Stepwise mutation of a nanobody against archaeal ribosomal protein eL31

The target is the archaeal large ribosomal subunit protein eL31, or possibly one domain of it: MEKTTAKKEKKETKVKYTIPLRAAFGAKRNKRANKAVNIVNEFLLRHTKATEIKLDASLNETLWKRGIQKPPRRVTVEVVRDGDKVTASLA

The starting nanobody, numbered sequentially along the chain, is: EVQLVESGGGLVQAGGSLGLSCSASGLISDLLYMGWYRQAPGKQREFVARIFISGSIDYADTVKGRFTISRDNAKNTVYLQMNSLKPEDTAVYYCSSELNTGSVYWGQGTLVTVSS

The predicted pose of the binder on its target:
């Protein structure tokens, strides 16, 4: 919340990514949601070159919504950059 | 909580080589990457290199071909081999990592001075 004004004033590009999560299904069933979270974070770090990625609550909930065994096959996210930090939300 | 401890900094002549290491301890099960940033006097901290838990590696364009990052998973340690050093590489080098919950951690920094 502390960065709401800065995020609004930045007017930086709101970039959307559709991230395939198929690789998460190669993990053991009890670790698939955590693997999906790792895939999303790594994808965004690599594509945005940010130091820090924050996934907002709605996105985290989506990745865990159906339990640890059934992450979605893909997720579309919207990112907002604030310096070296990127915040990602469900698009 | 994650603790990062760097070592290996020092004074080296231009064209020389130096190796840095960073050991991670604490709650390290969900680290996304371990990597290196550097900050020269009067400049912003800049990315140098990072190795992701997946094994993927990113380098800054300014160090590509000269620096090599590697990881020993058994020791939770990453290494940065710096070759063909230039005076422009003079900086405090920081180890950094991020948990998949979003928390970012930094080491204390180690000074690398490259003399001409």

All structures and outcomes below are computational predictions of the binding interface, not measurements.

In the first step, the model indicates improved binding for Val104Leu. In the binder's CDR3, Val104 packs against target Glu52, whereas leucine also reaches Thr51. The longer nonpolar side chain probably covers more of this surface. The variant becomes the incumbent, the best design so far and the basis for the next step.

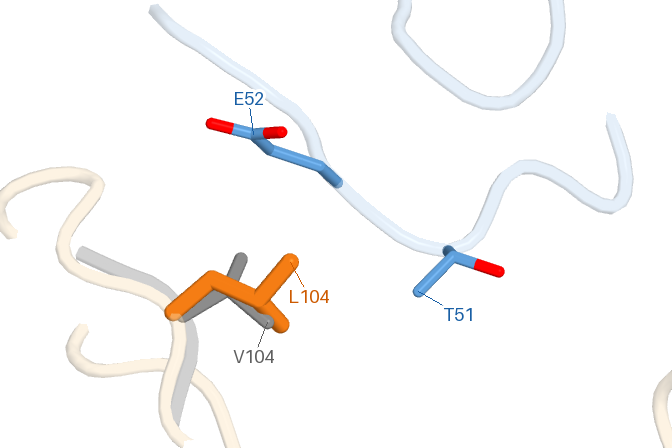
Val104Leu beside target Thr51 and Glu52, with the old side chain in gray, the new one in orange and target residues in blue. Each close-up shows one of several predicted models, with close polar atoms joined by dashes; the text follows the consensus of the predictions, so the two can differ.

Thr101Val, applied to the incumbent, yields a much looser predicted binder. This CDR3 position, previously without a steady contact, now packs against target Asn41, and binder Asp58 gains a salt bridge to target Lys49. However, binder Asp30 loses its hydrogen bond to target Asn34, and binder Tyr33 and Tyr37 lose theirs to Thr51. A shifted pose may cost more than the new contacts return. Thr101 stays.

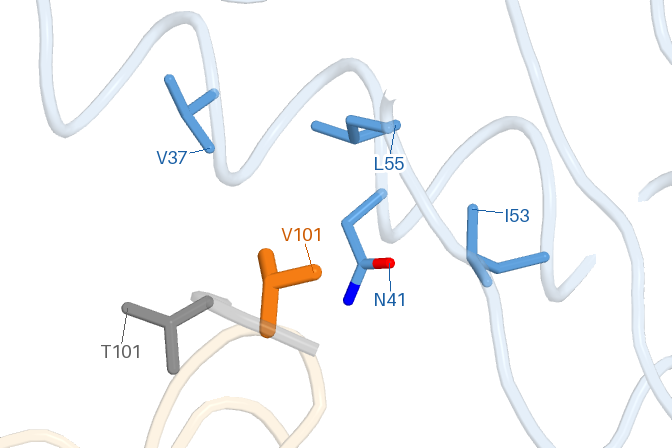
Thr101Val with target Val37, Asn41, Ile53 and Leu55.

For Ile57Asp, the predicted outcome is a loss of affinity. Ile57 in CDR2 only grazes target Arg46, while the aspartate hydrogen-bonds to it through its own backbone. Binder Ser56 stops packing against Arg46, and binder Asp58 switches its salt bridge from Arg46 to target Lys49. The added charge seems to disturb a favorable arrangement, and the mutation is dropped.

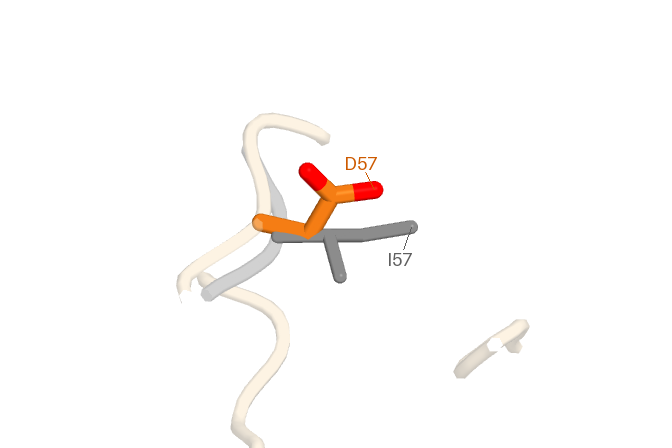
Ile57Asp, with no target residue near enough to be drawn.

Predicted affinity after Leu32Glu + Arg50Ser stands far below that of the incumbent. Leu32 in CDR1 ordinarily packs against target Asn38 and Asn41. Arg50 in CDR2 lies against target Leu45 and hydrogen-bonds to the backbone of Leu45 and Ala50. The variant cannot be placed reliably on the target. Either a buried charge or the loss of arginine's reach could be responsible, and neither mutation is kept.

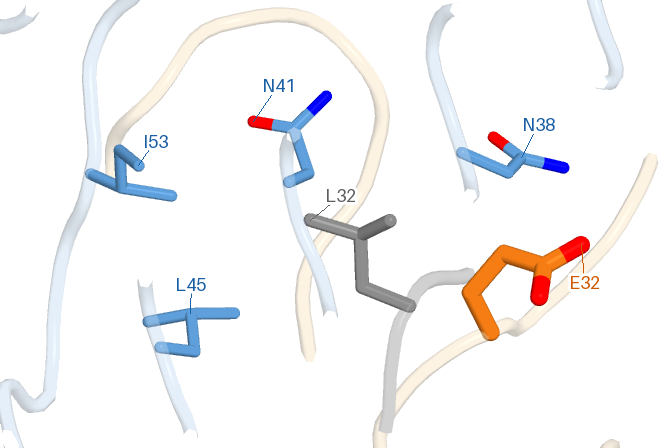
Leu32Glu, overlaid on the earlier pose, with target Asn38, Asn41, Leu45 and Ile53.

The Phe52His variant is predicted to bind much worse. Phe52 in CDR2 rests on Glu42, Leu45 and Arg46 of a target helix, and with histidine the pose becomes uncertain. A smaller, more polar ring is probably a poor match for the leucine and the aliphatic stems of its charged neighbors. Phe52 is retained.

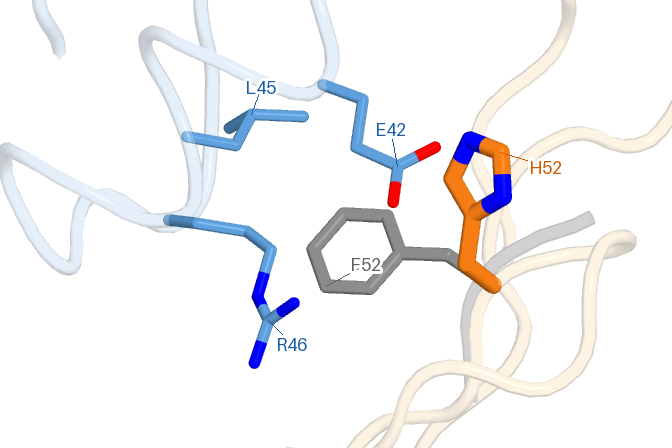
Phe52His, overlaid on the earlier pose, with target Glu42, Leu45 and Arg46.

The model indicates severely impaired binding for Asn100Gln. Asn100 in CDR3 hydrogen-bonds to target Asn34 and Asn38 and packs against Val37, while the variant has no dependable pose. Glutamine offers the same amide one methylene farther out, which suggests that length matters here. The incumbent is unchanged.

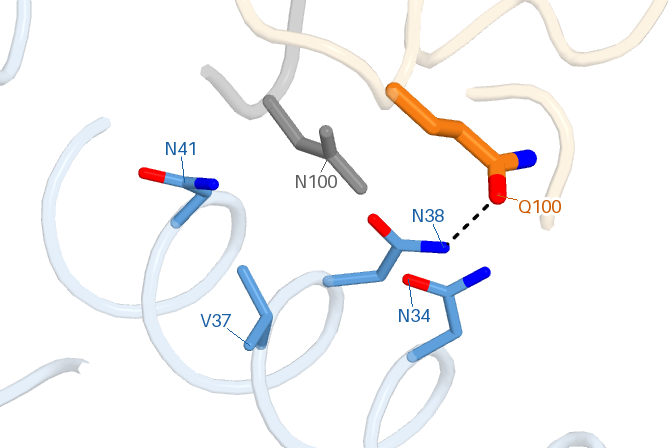
Asn100Gln with target Asn34, Val37, Asn38 and Asn41.

Glu98Tyr yields a tighter binder in the prediction. Glu98 in CDR3 sits close to the like charge of target Glu52. Tyrosine removes that pairing, keeps the packing on Glu52 and the hydrogen bond to the target's Ile53 backbone, and adds packing on Leu45. Relieved repulsion and a larger nonpolar surface plausibly outweigh the loss of binder Asp30's bond to Asn34 and binder Trp106's contact with Thr51. This variant becomes the incumbent.

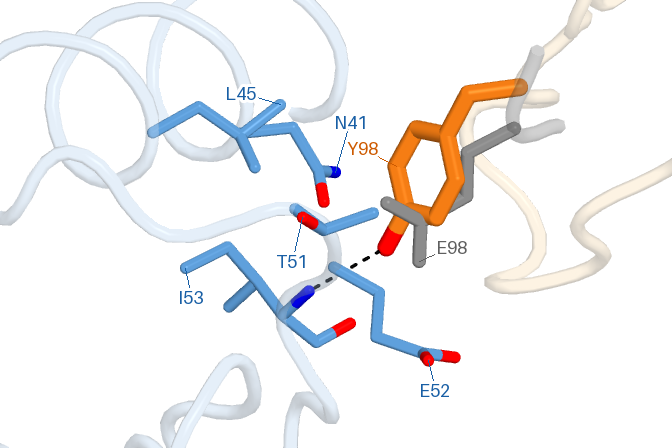
Glu98Tyr with target Asn41, Leu45, Thr51, Glu52 and Ile53.

For Leu32Val + Tyr98Phe, the predicted outcome is a gain of affinity. Val32 keeps the contact with target Asn41 but not Asn38, which now hydrogen-bonds to the backbone of binder Leu31. Phe98 gives up the hydrogen bond to target Ile53 and packs against it instead, along with Leu45 and Glu52. Binder Trp106 returns to Thr51, while Ser56 ceases to pack on Arg46. The tyrosine hydroxyl appears dispensable, although the gain cannot be assigned to either mutation alone. Both are carried forward.

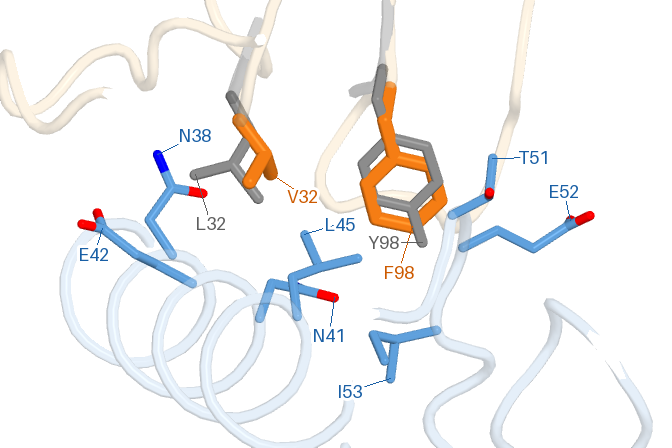
Leu32Val + Tyr98Phe with target Asn38, Asn41, Leu45, Glu52 and Ile53.

Computed affinity after Leu31Ala is about level with that of the incumbent. This CDR1 position loses its backbone hydrogen bond to target Asn38. Binder Val32 gains packing on Glu42, while binder Ile57 and Asn100 lose contacts with Arg46 and Val37, respectively. The leucine side chain seems to contribute little, but with no gain the mutation is not adopted.

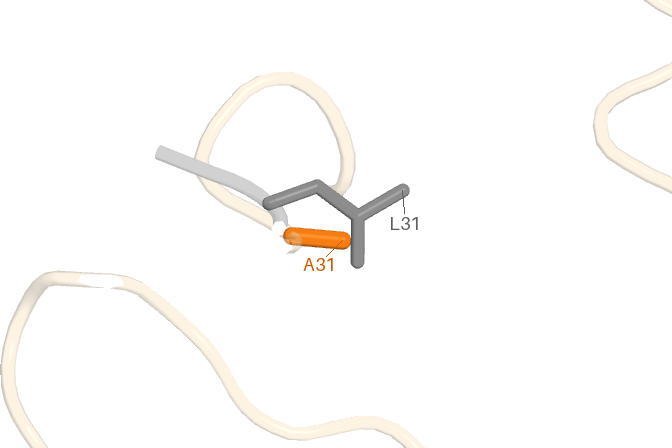
Leu31Ala, with no target residue within drawing range.

The Ser54Asn + Ser56Glu variant is expected to bind far worse. Both CDR2 serines hydrogen-bond to target Glu42, and Ser56 also bonds to Arg46. No convincing pose emerges for the variant. Larger side chains may crowd the site, and Glu56 could repel Glu42, but these effects are not separated. The serines stay.

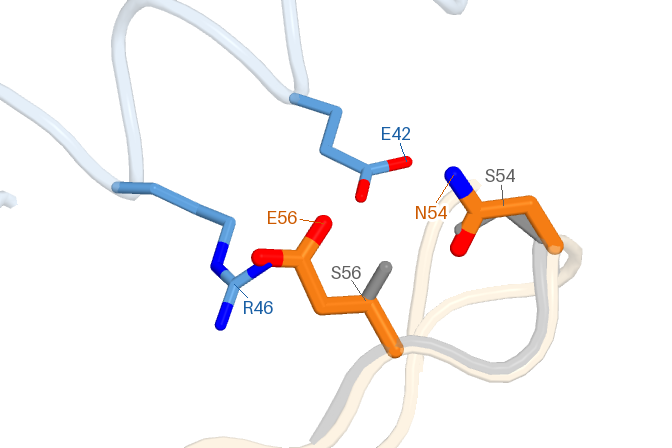
Ser54Asn + Ser56Glu, overlaid on the earlier pose, with target Glu42 and Arg46.

For Tyr33Met, the model indicates greatly impaired binding. Tyr33 in CDR1 packs against target Leu45 and hydrogen-bonds to the backbone of Thr51, whereas methionine holds no steady contact. The backbone bonds from binder Leu31 to Asn38 and Ile57 to Arg46 also disappear. Nonpolar bulk alone appears insufficient, and the mutation is rejected.

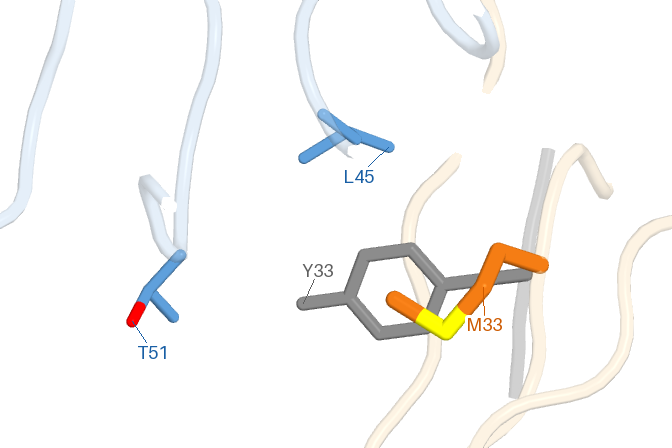
Tyr33Met with target Leu45 and Thr51.

Tyr33Ser, applied to the same incumbent, yields a looser predicted binder. Serine only brushes target Leu45, and its hydroxyl is presumably too close to the main chain to reach Thr51. The penalty is smaller than with methionine, perhaps because the other contacts survive. Both results suggest a need for the ring and its distant hydroxyl, so Tyr33 remains.

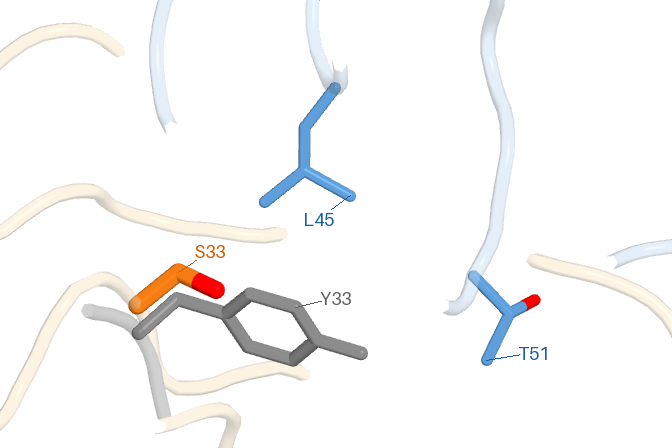
Tyr33Ser with target Leu45 and Thr51.

The predicted outcome of Leu104Glu is a large loss of affinity. Packing on target Thr51 and Glu52 dwindles to a marginal contact with Thr51. Binder Ser56 regains packing on Arg46, but framework Tyr37 loses its hydrogen bond to Thr51 and Trp106 loses its packing there. Repulsion from target Glu52 is a likely cause, echoing position 98. Leu104 is kept.

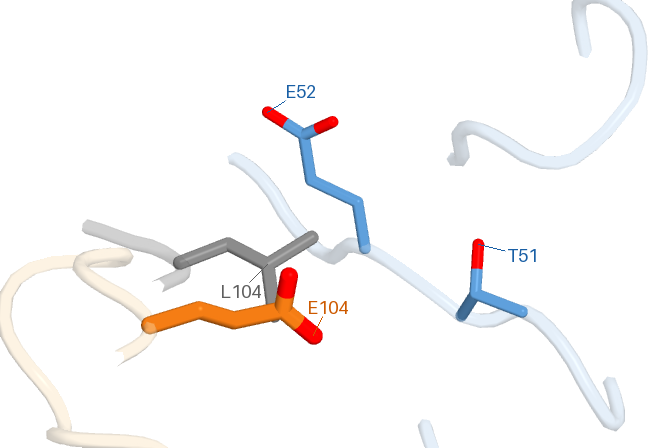
Leu104Glu with target Thr51 and Glu52.

Modelled affinity after Phe98Asn + Asn100Ser falls far below that of the incumbent. Asn98 restores a hydrogen bond to the target's Ile53 backbone but lacks the ring's packing on Leu45, Glu52 and Ile53. Ser100 loses the bonds to target Asn34 and Asn38 and only skims that helix, and binder Leu31 loses its bond to Asn38. Both smaller side chains may contribute, and the pair is discarded.

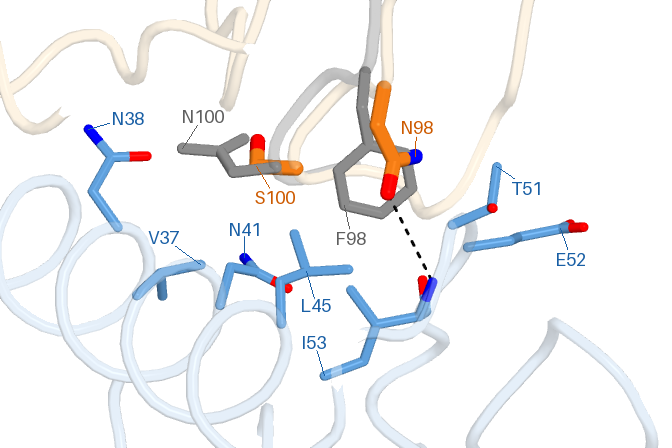
Phe98Asn + Asn100Ser with target Val37, Asn38, Leu45, Glu52 and Ile53.

The Tyr33Thr + Phe52Tyr variant binds much worse in the prediction. It alters both of these rings on target Leu45, and its pose is unresolved. The earlier results at position 33 suggest that threonine could account for a loss, so the effect of Tyr52 alone is unknown. Neither mutation is kept.

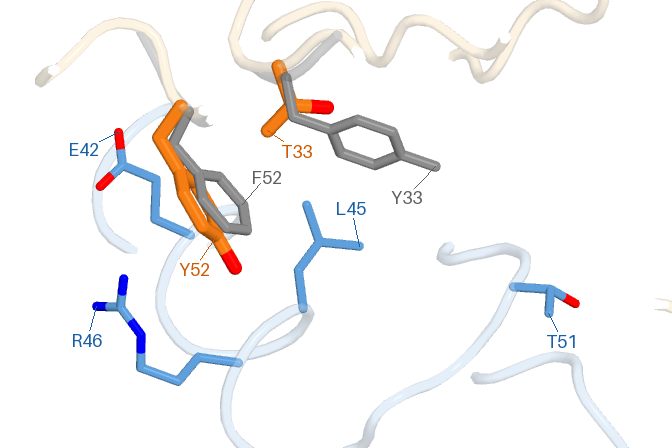
Tyr33Thr + Phe52Tyr with target Glu42, Leu45, Arg46 and Thr51.

The model indicates strongly impaired binding for Arg50Leu + Gly102Tyr, again without a reliable pose. Leucine cannot supply Arg50's hydrogen bonds to the target backbone at Leu45 and Ala50. Gly102 in CDR3 lies at the fringe of target Glu52 and Ile53, where a large ring might clash or distort the loop. Either explanation is possible, and the incumbent stands.

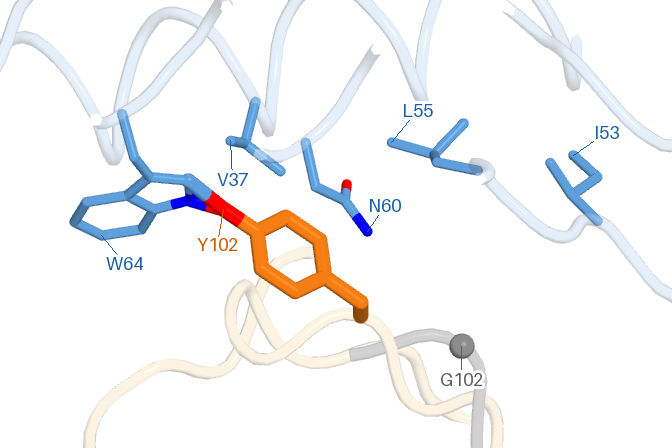
Gly102Tyr with target Val37, Ile53, Leu55, Asn60 and Trp64.

Ile53Val yields a binder predicted to be roughly equivalent to the incumbent. Binder Ile53 in CDR2 makes only glancing contact with target Asn38. Valine makes no steady contact, while binder Ser56 gains packing on Arg46. The position seems peripheral, and the mutation is not adopted.

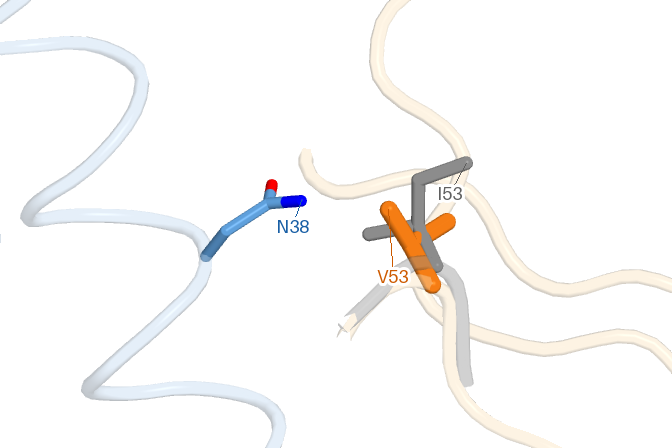
Ile53Val with target Asn38.

The best design overall carries Leu32Val + Glu98Phe + Val104Leu. It has a confidently modelled interface and is predicted to bind far better than the starting nanobody.

Its sequence is: EVQLVESGGGLVQAGGSLGLSCSASGLISDLVYMGWYRQAPGKQREFVARIFISGSIDYADTVKGRFTISRDNAKNTVYLQMNSLKPEDTAVYYCSSFLNTGSLYWGQGTLVTVSS

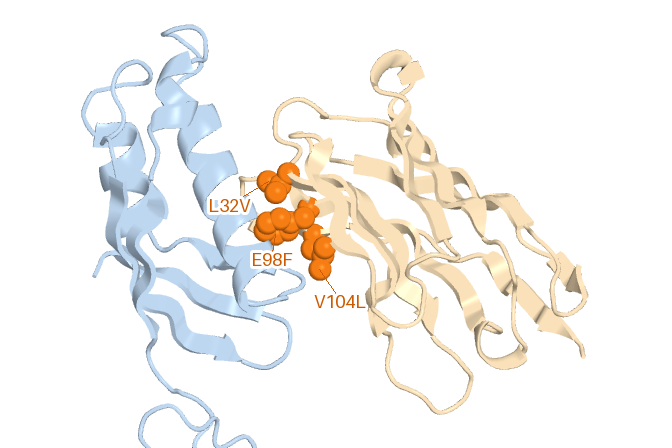
The final complex, with the target in pale blue, the binder in pale orange and side chains that differ from the start as orange spheres.

For this target, the predictions favor nonpolar coverage of Leu45 and the adjacent Thr51 to Ile53 stretch. The binder provides it with Phe52, an aromatic ring at position 98 and leucine at 104, supported by framework Tyr37 and Trp106. Tyrosine is preferred at 33, where it combines packing with a hydrogen bond to the target backbone. Asparagine at 100 suits target Asn34 and Asn38, and valine at 32 is accommodated against Asn41. Binder Arg50, Ser54 and Ser56 supply further hydrogen bonds and appear worth keeping, although they are changed only in paired mutations.

The predictions disfavor acidic side chains at binder positions 98 and 104, near target Glu52, and at 57, where the bridge between binder Asp58 and target Arg46 is disrupted. They also disfavor histidine at 52, methionine or serine at 33, glutamine at 100 and valine at 101. Binder positions 31 and 53 tolerate the smaller nonpolar residues tried, with no predicted benefit.